# Nanobody replacements against an HK97 gp10 family phage protein

The target was an HK97 gp10 family phage protein from Mycobacteriales, possibly a single domain of it.

Target sequence: MASVTITVDSAQVRKMLEIAPERVRTRLNRVLNIVAVETQREMRIKAQVGVSGDLRQSIKQEVTGTTAIIGPTAKYAEAVENGSRPHWTSVKPDTSLYKWAKAKGISPYAVQRSIAYKGTKAHPFVAPTVTLMEPRIQRRFDTEIDKLTEELMNG

Starting nanobody: EVQLQASGGGLVQAGGSLRLSCAASGRTSSIYLMAWFRQAPGKEREFVTAISRSGDYISYTDSVKGRFTISRDNAKNTVYLEMNSLKPEDTAVYYCATKPSSILIMIPFERLYNYWGQGTQVTVSS

Predicted complex (target, then binder):
């Protein structure tokens, strides 16, 4: 699992949801859509190095209510992010490994043997995205929560 | 300044059940996201499940969906992991961890959690 989940879970937000649920949900959803797009963009940029174009293009974002999920949909994404230990793999033509090897101009069988003896090296693209985006996301939510707090106290 | 204490591990036969607890102490007002990770012998530590402070957001790794249930009791500052239909593959040291931010980002990545408990051993025999 190599996806990023963004949501806000605070006592202040819960209290505001009791007072003005639709206004709060609408405002938080707006911020979530902005940060989801930004996070997806940054993740794709960081995935330009050391990962396949298929994996990079599989990076999607989805916002549902007050939750956003951003990340690659390819099953092998976790192994790319974290690397893997030595193990045997399939190199049949319909596998992600075969397609990746062909895209790189490398023998699928040579890649299979390398993974069997050495495993795979990590090529992080999700974790660096979070490191970059977390303070930006926090600032955007803090700003919006402050505005909402002022509006609800005044109105 | 947060201390986490995981407990409830043990030996159980395949198909059995266990309930793990993770009690938090110290600066518990800053605890938002609580998670369980596990590490099998010779393997990397892997994400199992996480729960937000409100309980409204819960995430499970695919291999435990439908079998494990995470819950929390904020009055006791304790998170529970109910493990059912246990398999030998679930054998591992289980760790609880927390991230104090109210923004829940990168839940499955262990390096983004700030505080960790000592592990509790779960052994599932065939």
């Amino acid at each position: 699992m190599a996806s990023v989940t963004i949501t806000v879970d605070s006592a202040q937000v819960r209290k505001m949801l009791e007072i003005a649920p639709e206004r709060v949900r609408t405002r938080l959803n707006r911020v979530l859509n902005i940060v989801a797009v930004e996070t997806q963009r940054e993740m794709r940029i960081k995935a330009q190095v050391g990962v396949s174009g298929d994996l990079r293009q599989s990076i999607k974002q989805e916002v549902t209510g007050t939750t956003a999920i951003i990340g690659p949909t390819a099953k092998y994404a976790e192994a790319v992010e974290n690397g893997s230990r030595p193990h045997w793999t399939s190199v049949k033509p319909d596998t992600s490994l075969y397609k990746w090897a062909k895209a790189k101009g490398i023998s699928p069988y040579a890649v299979q043997r390398s993974i069997a003896y050495k495993g795979t090296k990590a090529h992080p693209f999700v974790a660096p995205t979070v490191t970059l985006m977390e303070p930006r996301i926090q600032r955007r939510f803090d700003t919006e929560i402050d505005k909402l707090t002022e509006e609800l106290m005044n109105g | 300044e947060v201390q986490l204490q995981a407990s409830g591990g043990g030996l159980v036969q395949a198909g059995g059940s266990l309930r793990l607890s993770c009690a938090a102490s110290g600066r518990t007002s800053s605890i938002y996201l609580m998670a369980w990770f596990r590490q099998a012998p010779g393997k990397e530590r892997e994400f199992v499940t996480a729960i937000s402070r409100s309980g409204d957001y819960i995430s499970y790794t695919d291999s435990v969906k439908g079998r494990f249930t995470i819950s929390r009791d904020n009055a006791k500052n304790t998170v529970y992991l109910e493990m059912n239909s246990l398999k030998p593959e679930d054998t591992a040291v289980y760790y609880c961890a927390t991230k104090p931010s109210s923004i829940l980002i990168m839940i499955p990545f262990e390096r983004l959690y700030n505080y960790w408990g000592q592990g509790t051993q779960v052994t599932v025999s065939s």

The starting nanobody could not be placed on the target with any certainty. Binding was never measured, and every structure and outcome here was computed. Residues are numbered sequentially along each chain, without an antibody numbering scheme. Each mutant was made from the best design so far, called the working design, and compared with it.

## 1. L104N + F109Y + L112I

L104N + F109Y + L112I was predicted to be unfavorable for binding. In the binder's CDR3, a leucine became a polar amide, a phenylalanine gained a hydroxyl, and another leucine changed its branching. The placement remained uncertain, so no contact explained the decline, and the starting design stayed.

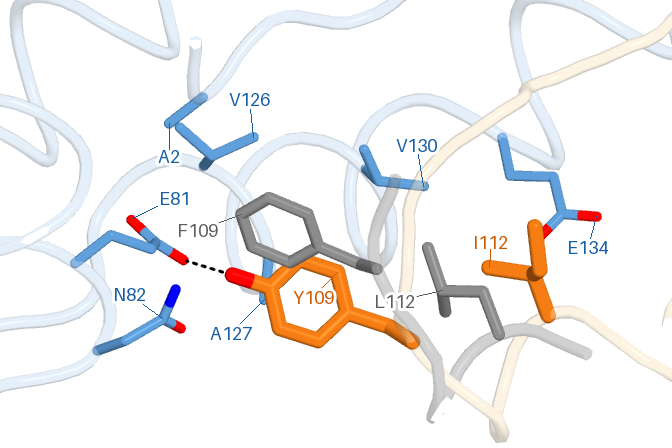
F109Y and L112I near target Glu81, Val126, Val130 and Glu134, with old side chains gray, new ones orange and target residues blue. Throughout, dashed lines are the polar contacts of just the one model drawn; the description keeps to bonds found in a majority of the models.

## 2. S102P + I103R + R111L

Per the computation, S102P + I103R + R111L appeared to compromise binding. Proline removed a backbone hydrogen-bond donor from CDR3, while the other replacements effectively moved a positive charge along the loop. With no reliable pose and three simultaneous changes, the cause could not be assigned. The mutant was dropped.

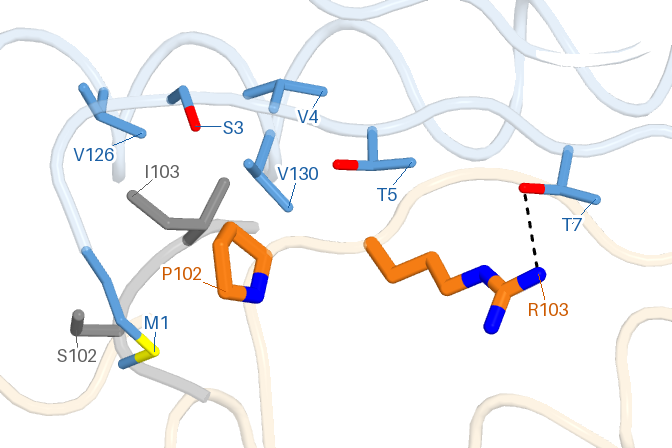
I103R and S102P near target Val4, Thr5 and Thr7, with the old binder laid onto the new pose.

## 3. M106D

In this model, M106D appeared to leave the binder worse at binding the target. A flexible, nonpolar CDR3 side chain became short and negatively charged. Neither version settled convincingly on the target, leaving the reason open, and Met106 was retained.

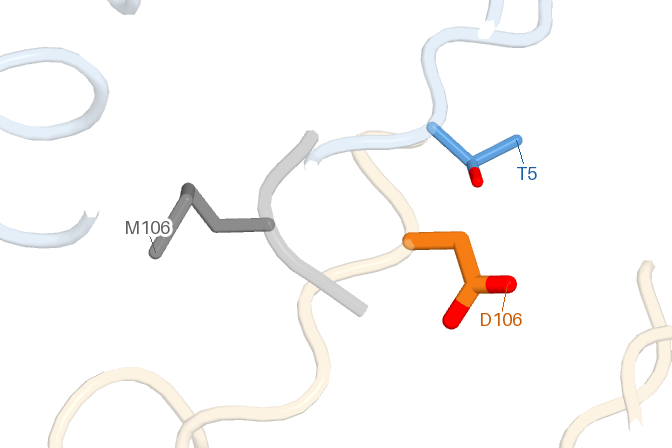
M106D beside target Thr5, with the old binder laid onto the new pose.

## 4. Y32N

Y32N was predicted to be roughly neutral for binding. Tyr32 in the binder's CDR1 had no dependable contacts, whereas the smaller Asn32 formed a hydrogen bond to the backbone of target Asp9. That bond brought no clear overall gain, so the working design was unchanged.

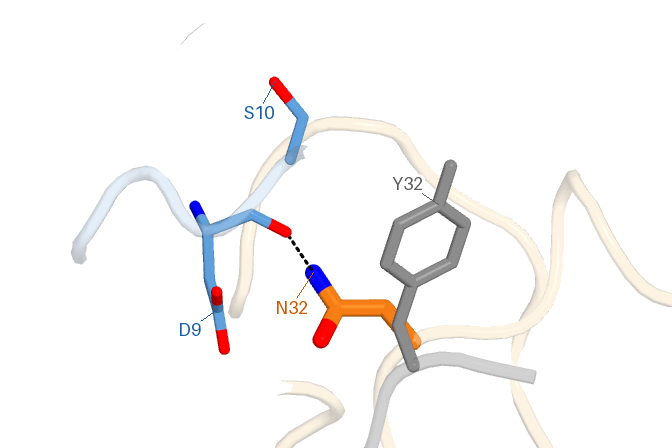
Y32N beside target Asp9 and Ser10.

## 5. F109G

F109G appeared to compromise binding in the prediction. Glycine removed the aromatic ring from this CDR3 position and gave the backbone more freedom. Lost nonpolar surface or a looser loop might have been responsible, though the pose was too uncertain to tell. Phe109 stayed.

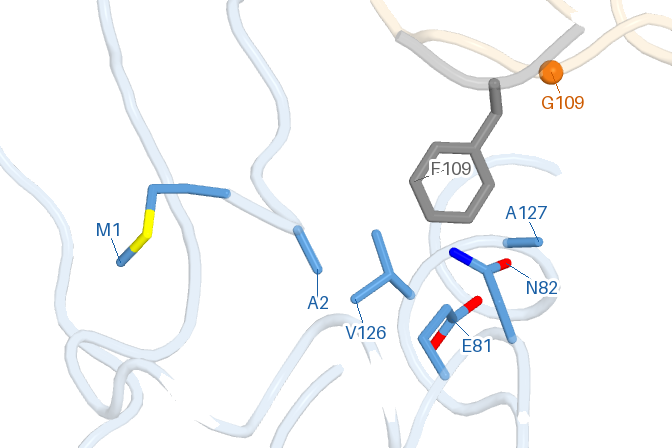
F109G near target Glu81, Val126 and Ala127.

## 6. S54V

As modelled, S54V left the binder no better or worse at binding the target. Exchanging a CDR2 hydroxyl group for a small, branched hydrocarbon did not resolve where the nanobody sat. The replacement was not adopted.

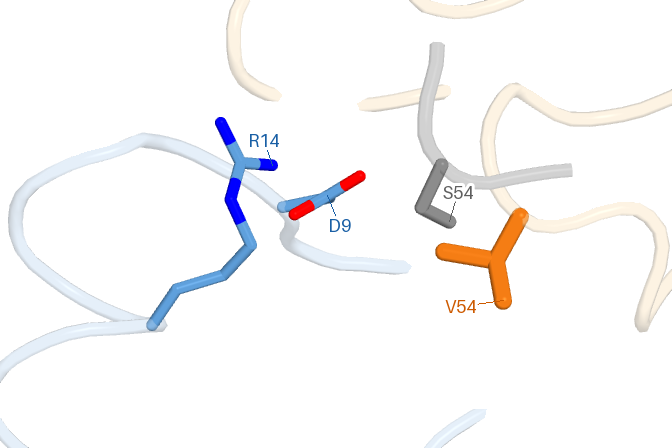
S54V near target Asp9 and Arg14.

## 7. F109K

F109K was computed to be unfavorable for binding. Lysine put a flexible, positive side chain in place of the CDR3 ring, and the placement stayed doubtful. Together with the glycine result, this hinted that position 109 preferred nonpolar bulk. The mutant was set aside.

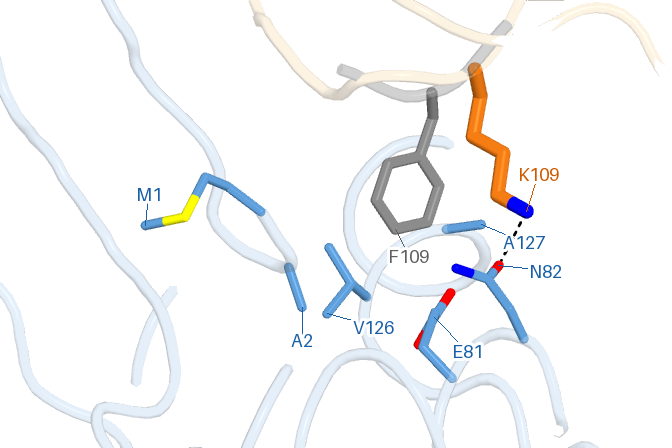
F109K near target Glu81, Asn82 and Val126.

## 8. F109Y

Per the prediction, F109Y appeared to be neutral. Keeping the ring and adding a hydroxyl was tolerated, but gave no trustworthy pose, and Phe109 remained. The result suggested that the decline in mutant 1 had involved L104N, L112I or their combination with the tyrosine.

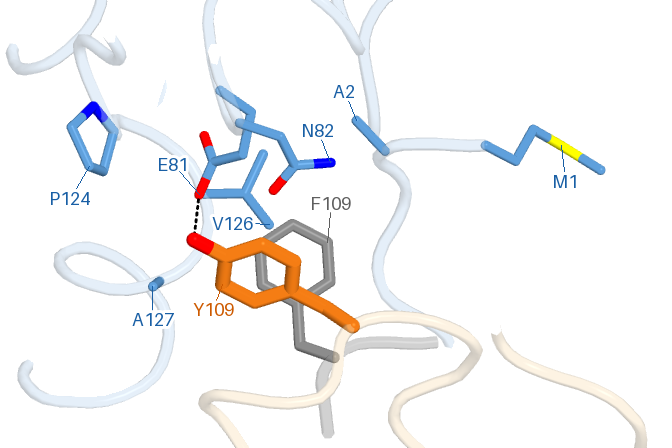
F109Y near target Glu81, Pro124 and Val126.

## 9. S54G + S101T + L112D

In this model, S54G + S101T + L112D appeared to leave the binder worse at binding. CDR2 lost a small side chain, while CDR3 gained a methyl group at 101 and an acid in place of leucine at 112. No reliable contacts distinguished their effects, and none was kept.

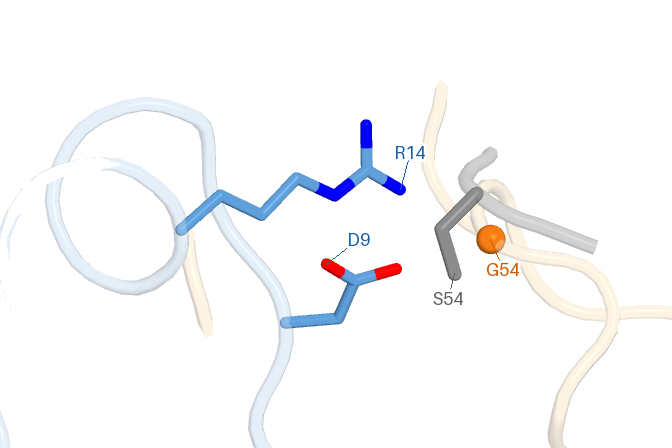
S54G near target Asp9 and Arg14.

## 10. F109L

F109L was predicted to be favorable for binding. Where phenylalanine had given no settled placement, the binder's Leu109 rested against Glu81 and Val126, both in target helices. Leucine probably supplied the nonpolar contact that glycine and lysine could not, in a shape that fitted more easily than either aromatic ring. This mutant became the working design.

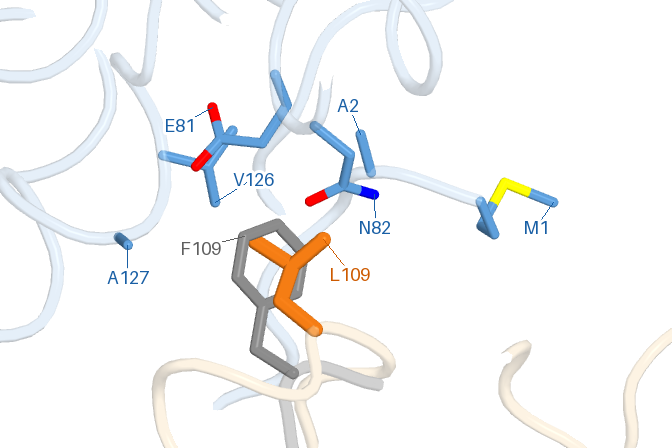
F109L beside target Glu81 and Val126.

## 11. M106D

On the Leu109 background, M106D again appeared to compromise predicted binding. The binder's Met106 had lain against Thr5 in a target strand, and their backbones had shared a hydrogen bond. With aspartate, the pose became unreliable. Aspartate can make the same backbone bond, so lost side-chain packing or the cost of partly burying a charge seemed the likelier cause. Met106 was kept.

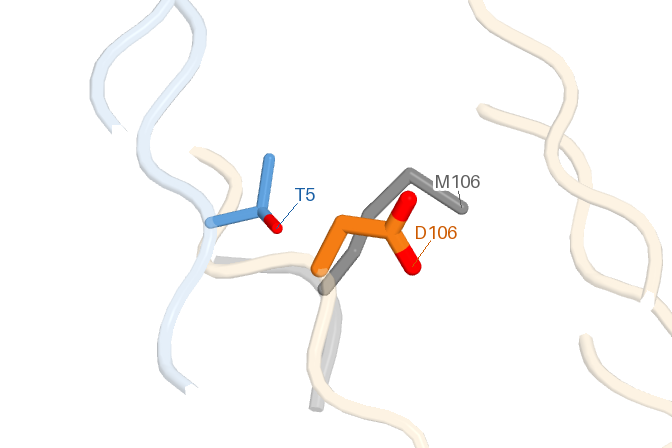
M106D beside target Thr5.

## 12. Y32Q + D56S + L104N

As modelled, Y32Q + D56S + L104N left the binder worse at binding the target. Beforehand, the binder's Tyr32 had no persistent contact, its CDR2 Asp56 sat near the like-charged target Asp9, and its Leu104 both touched target Thr7 and bonded to it backbone to backbone.

The mutant lost its defined placement, despite removing the acid at 56. L104N had now featured in two declines, consistent with a nonpolar preference beside Thr7, but it was never tested alone. The working design stood.

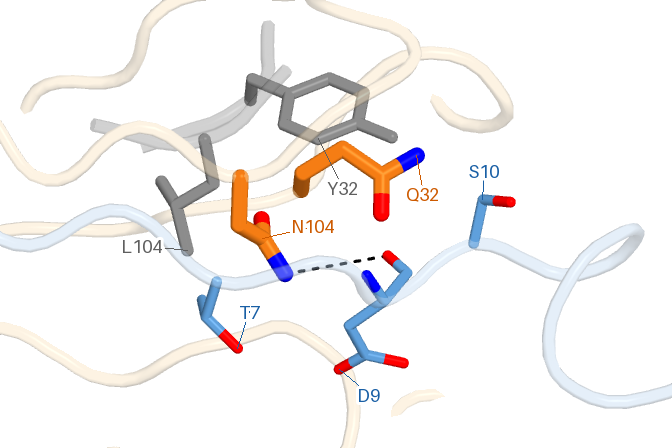
L104N and Y32Q near target Thr7, Asp9 and Ser10.

## 13. I107Y

I107Y was predicted to be strongly favorable for binding. Ile107 in the binder's CDR3 had touched target Val130. Tyrosine reached Ala2, Val4, Val126, Ala127 and Val130, and its broad ring plausibly tied the target's N-terminal strand and nearby helical surface into one nonpolar seat.

The pose also shifted. The binder's Tyr32 met target Ser10, Ser101 hydrogen-bonded to target Gln138, and Ser102 paired its backbone with that of target Asp9. Hydrogen bonds from binder Glu44 to the target Arg85 backbone and from the binder Arg53 backbone to Asp9 disappeared, as did the like-charge approach of Asp56 to Asp9. Some of the gain may have come from this reseating. Tyr107 was carried forward.

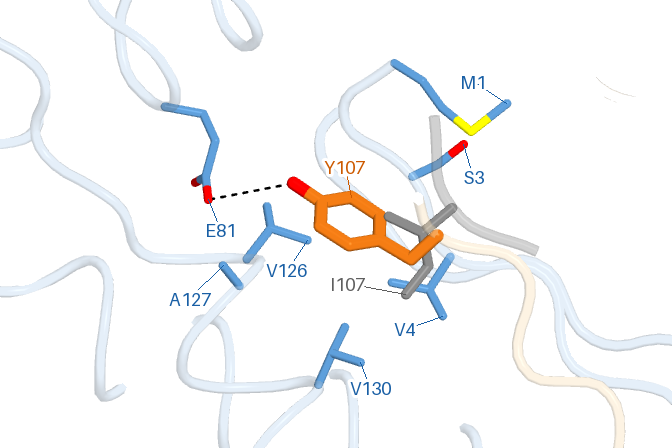
I107Y among target Val4, Val126, Ala127 and Val130.

## 14. S59D + I105L + R111Y

Per the computation, S59D + I105L + R111Y appeared to compromise binding severely. In CDR2, Ser59 had only grazed target Met1, and aspartate found no lasting partner. In CDR3, Ile105 had contacted target Glu134 and Ile137; leucine kept Glu134 but traded Ile137 for Val4 and Val130. Tyr111 preserved the arginine's contact with target Thr131 and added a hydrogen bond to it.

Binder Arg53 also regained its backbone bond to target Asp9, and Tyr57 met target Thr5. These contacts did not explain so large a decline. Losing the fit against Ile137 or making the binder more negative might have mattered, but neither was isolated. The mutant was discarded.

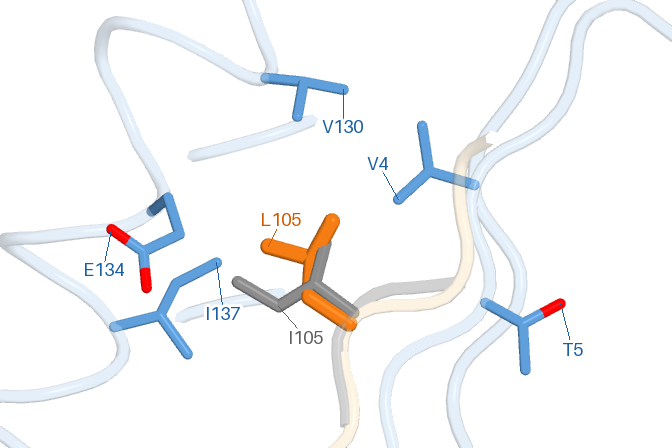
I105L among target Val4, Val130, Glu134 and Ile137.

## 15. D56E + S102N + L104I

In this model, D56E + S102N + L104I appeared to leave the binder better at binding the target. Neither acid at binder position 56 held a steady contact. Isoleucine at 104 preserved leucine's backbone bond to target Thr7 and its packing with Thr7 and Asp9.

The clearest change was at binder Asn102, which kept serine's backbone bond to Asp9, added a hydrogen bond to target Ser10, and nestled against Ser10 and Ile145. Binder Ile103 meanwhile lost contact with target Gln138. The amide's longer reach may have helped, and β-branched isoleucine suits strand pairing, but credit could not be divided. All three replacements were adopted.

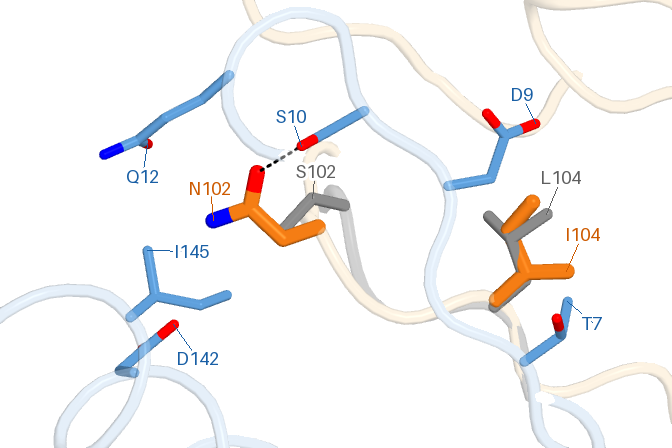
S102N and L104I near target Thr7, Asp9, Ser10 and Ile145.

## 16. Y32N

This time, Y32N was predicted to be strongly favorable for binding. The binder's Tyr32 had leaned on target Ser10, whereas Asn32 hydrogen-bonded to the backbone of Asp9. Binder Tyr57 gained contact with Asp9 and Asn102 bonded to target Gln12, although Glu56 came close to the like-charged Asp9.

The same Asn32 bond had brought no clear benefit in mutant 4. The compact amide probably paid off only once the remodelled CDR3 held the binder in place. Asn32 was kept.

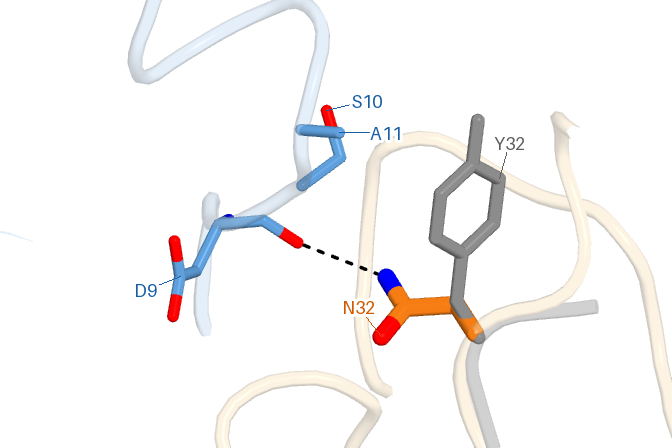
Y32N beside target Asp9, Ser10 and Ala11.

## The final design and what the target wants

Mutant 16 was the best design overall, carrying Y32N + D56E + S102N + L104I + I107Y + F109L. Its modelled interface was well defined, and its predicted binding far exceeded that of the start.

Final nanobody: EVQLQASGGGLVQAGGSLRLSCAASGRTSSINLMAWFRQAPGKEREFVTAISRSGEYISYTDSVKGRFTISRDNAKNTVYLEMNSLKPEDTAVYYCATKPSNIIIMYPLERLYNYWGQGTQVTVSS

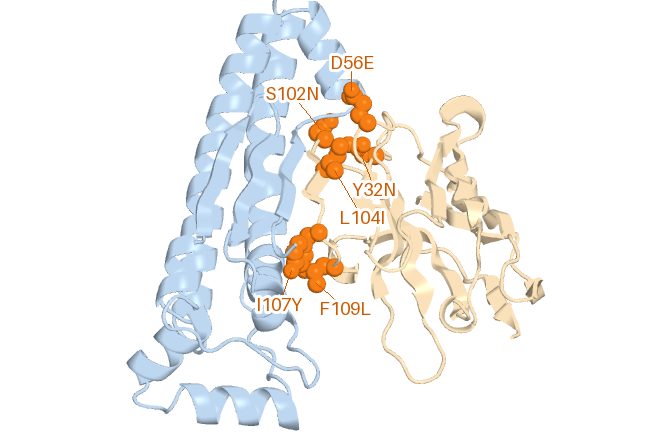
The whole final complex, with the target pale blue, the binder pale orange and side chains that differ from the start as orange spheres.

The predictions favored a CDR3 running along the target's N-terminal strand and adjoining loop, with binder Asn102, Ile104 and Met106 pairing backbones with Asp9, Thr7 and Thr5. Nonpolar side chains faced the target's helices: Ile103 against Ile137 and Phe141, Ile105 against Glu134 and Ile137, and Leu109 and Leu112 against Val130. Single replacements supported a broad aromatic at 107, spanning target Val4 to Val130, and leucine at 109.

Around that core, the models favored compact amides at binder positions 32 and 102, bonding to the target's Asp9–Gln12 stretch. Binder Ser101 bonded to Gln138, while Lys99 and Glu56 formed salt bridges with Glu134 and Arg14, though these contacts were not tested individually. Like charges persisted between binder Glu56 and target Asp9, and between framework Asp62 and target Glu78.

The predictions argued against aspartate at 106 and glycine or lysine at 109. They also disfavored S59D + I105L + R111Y as a set and, less certainly, asparagine at 104.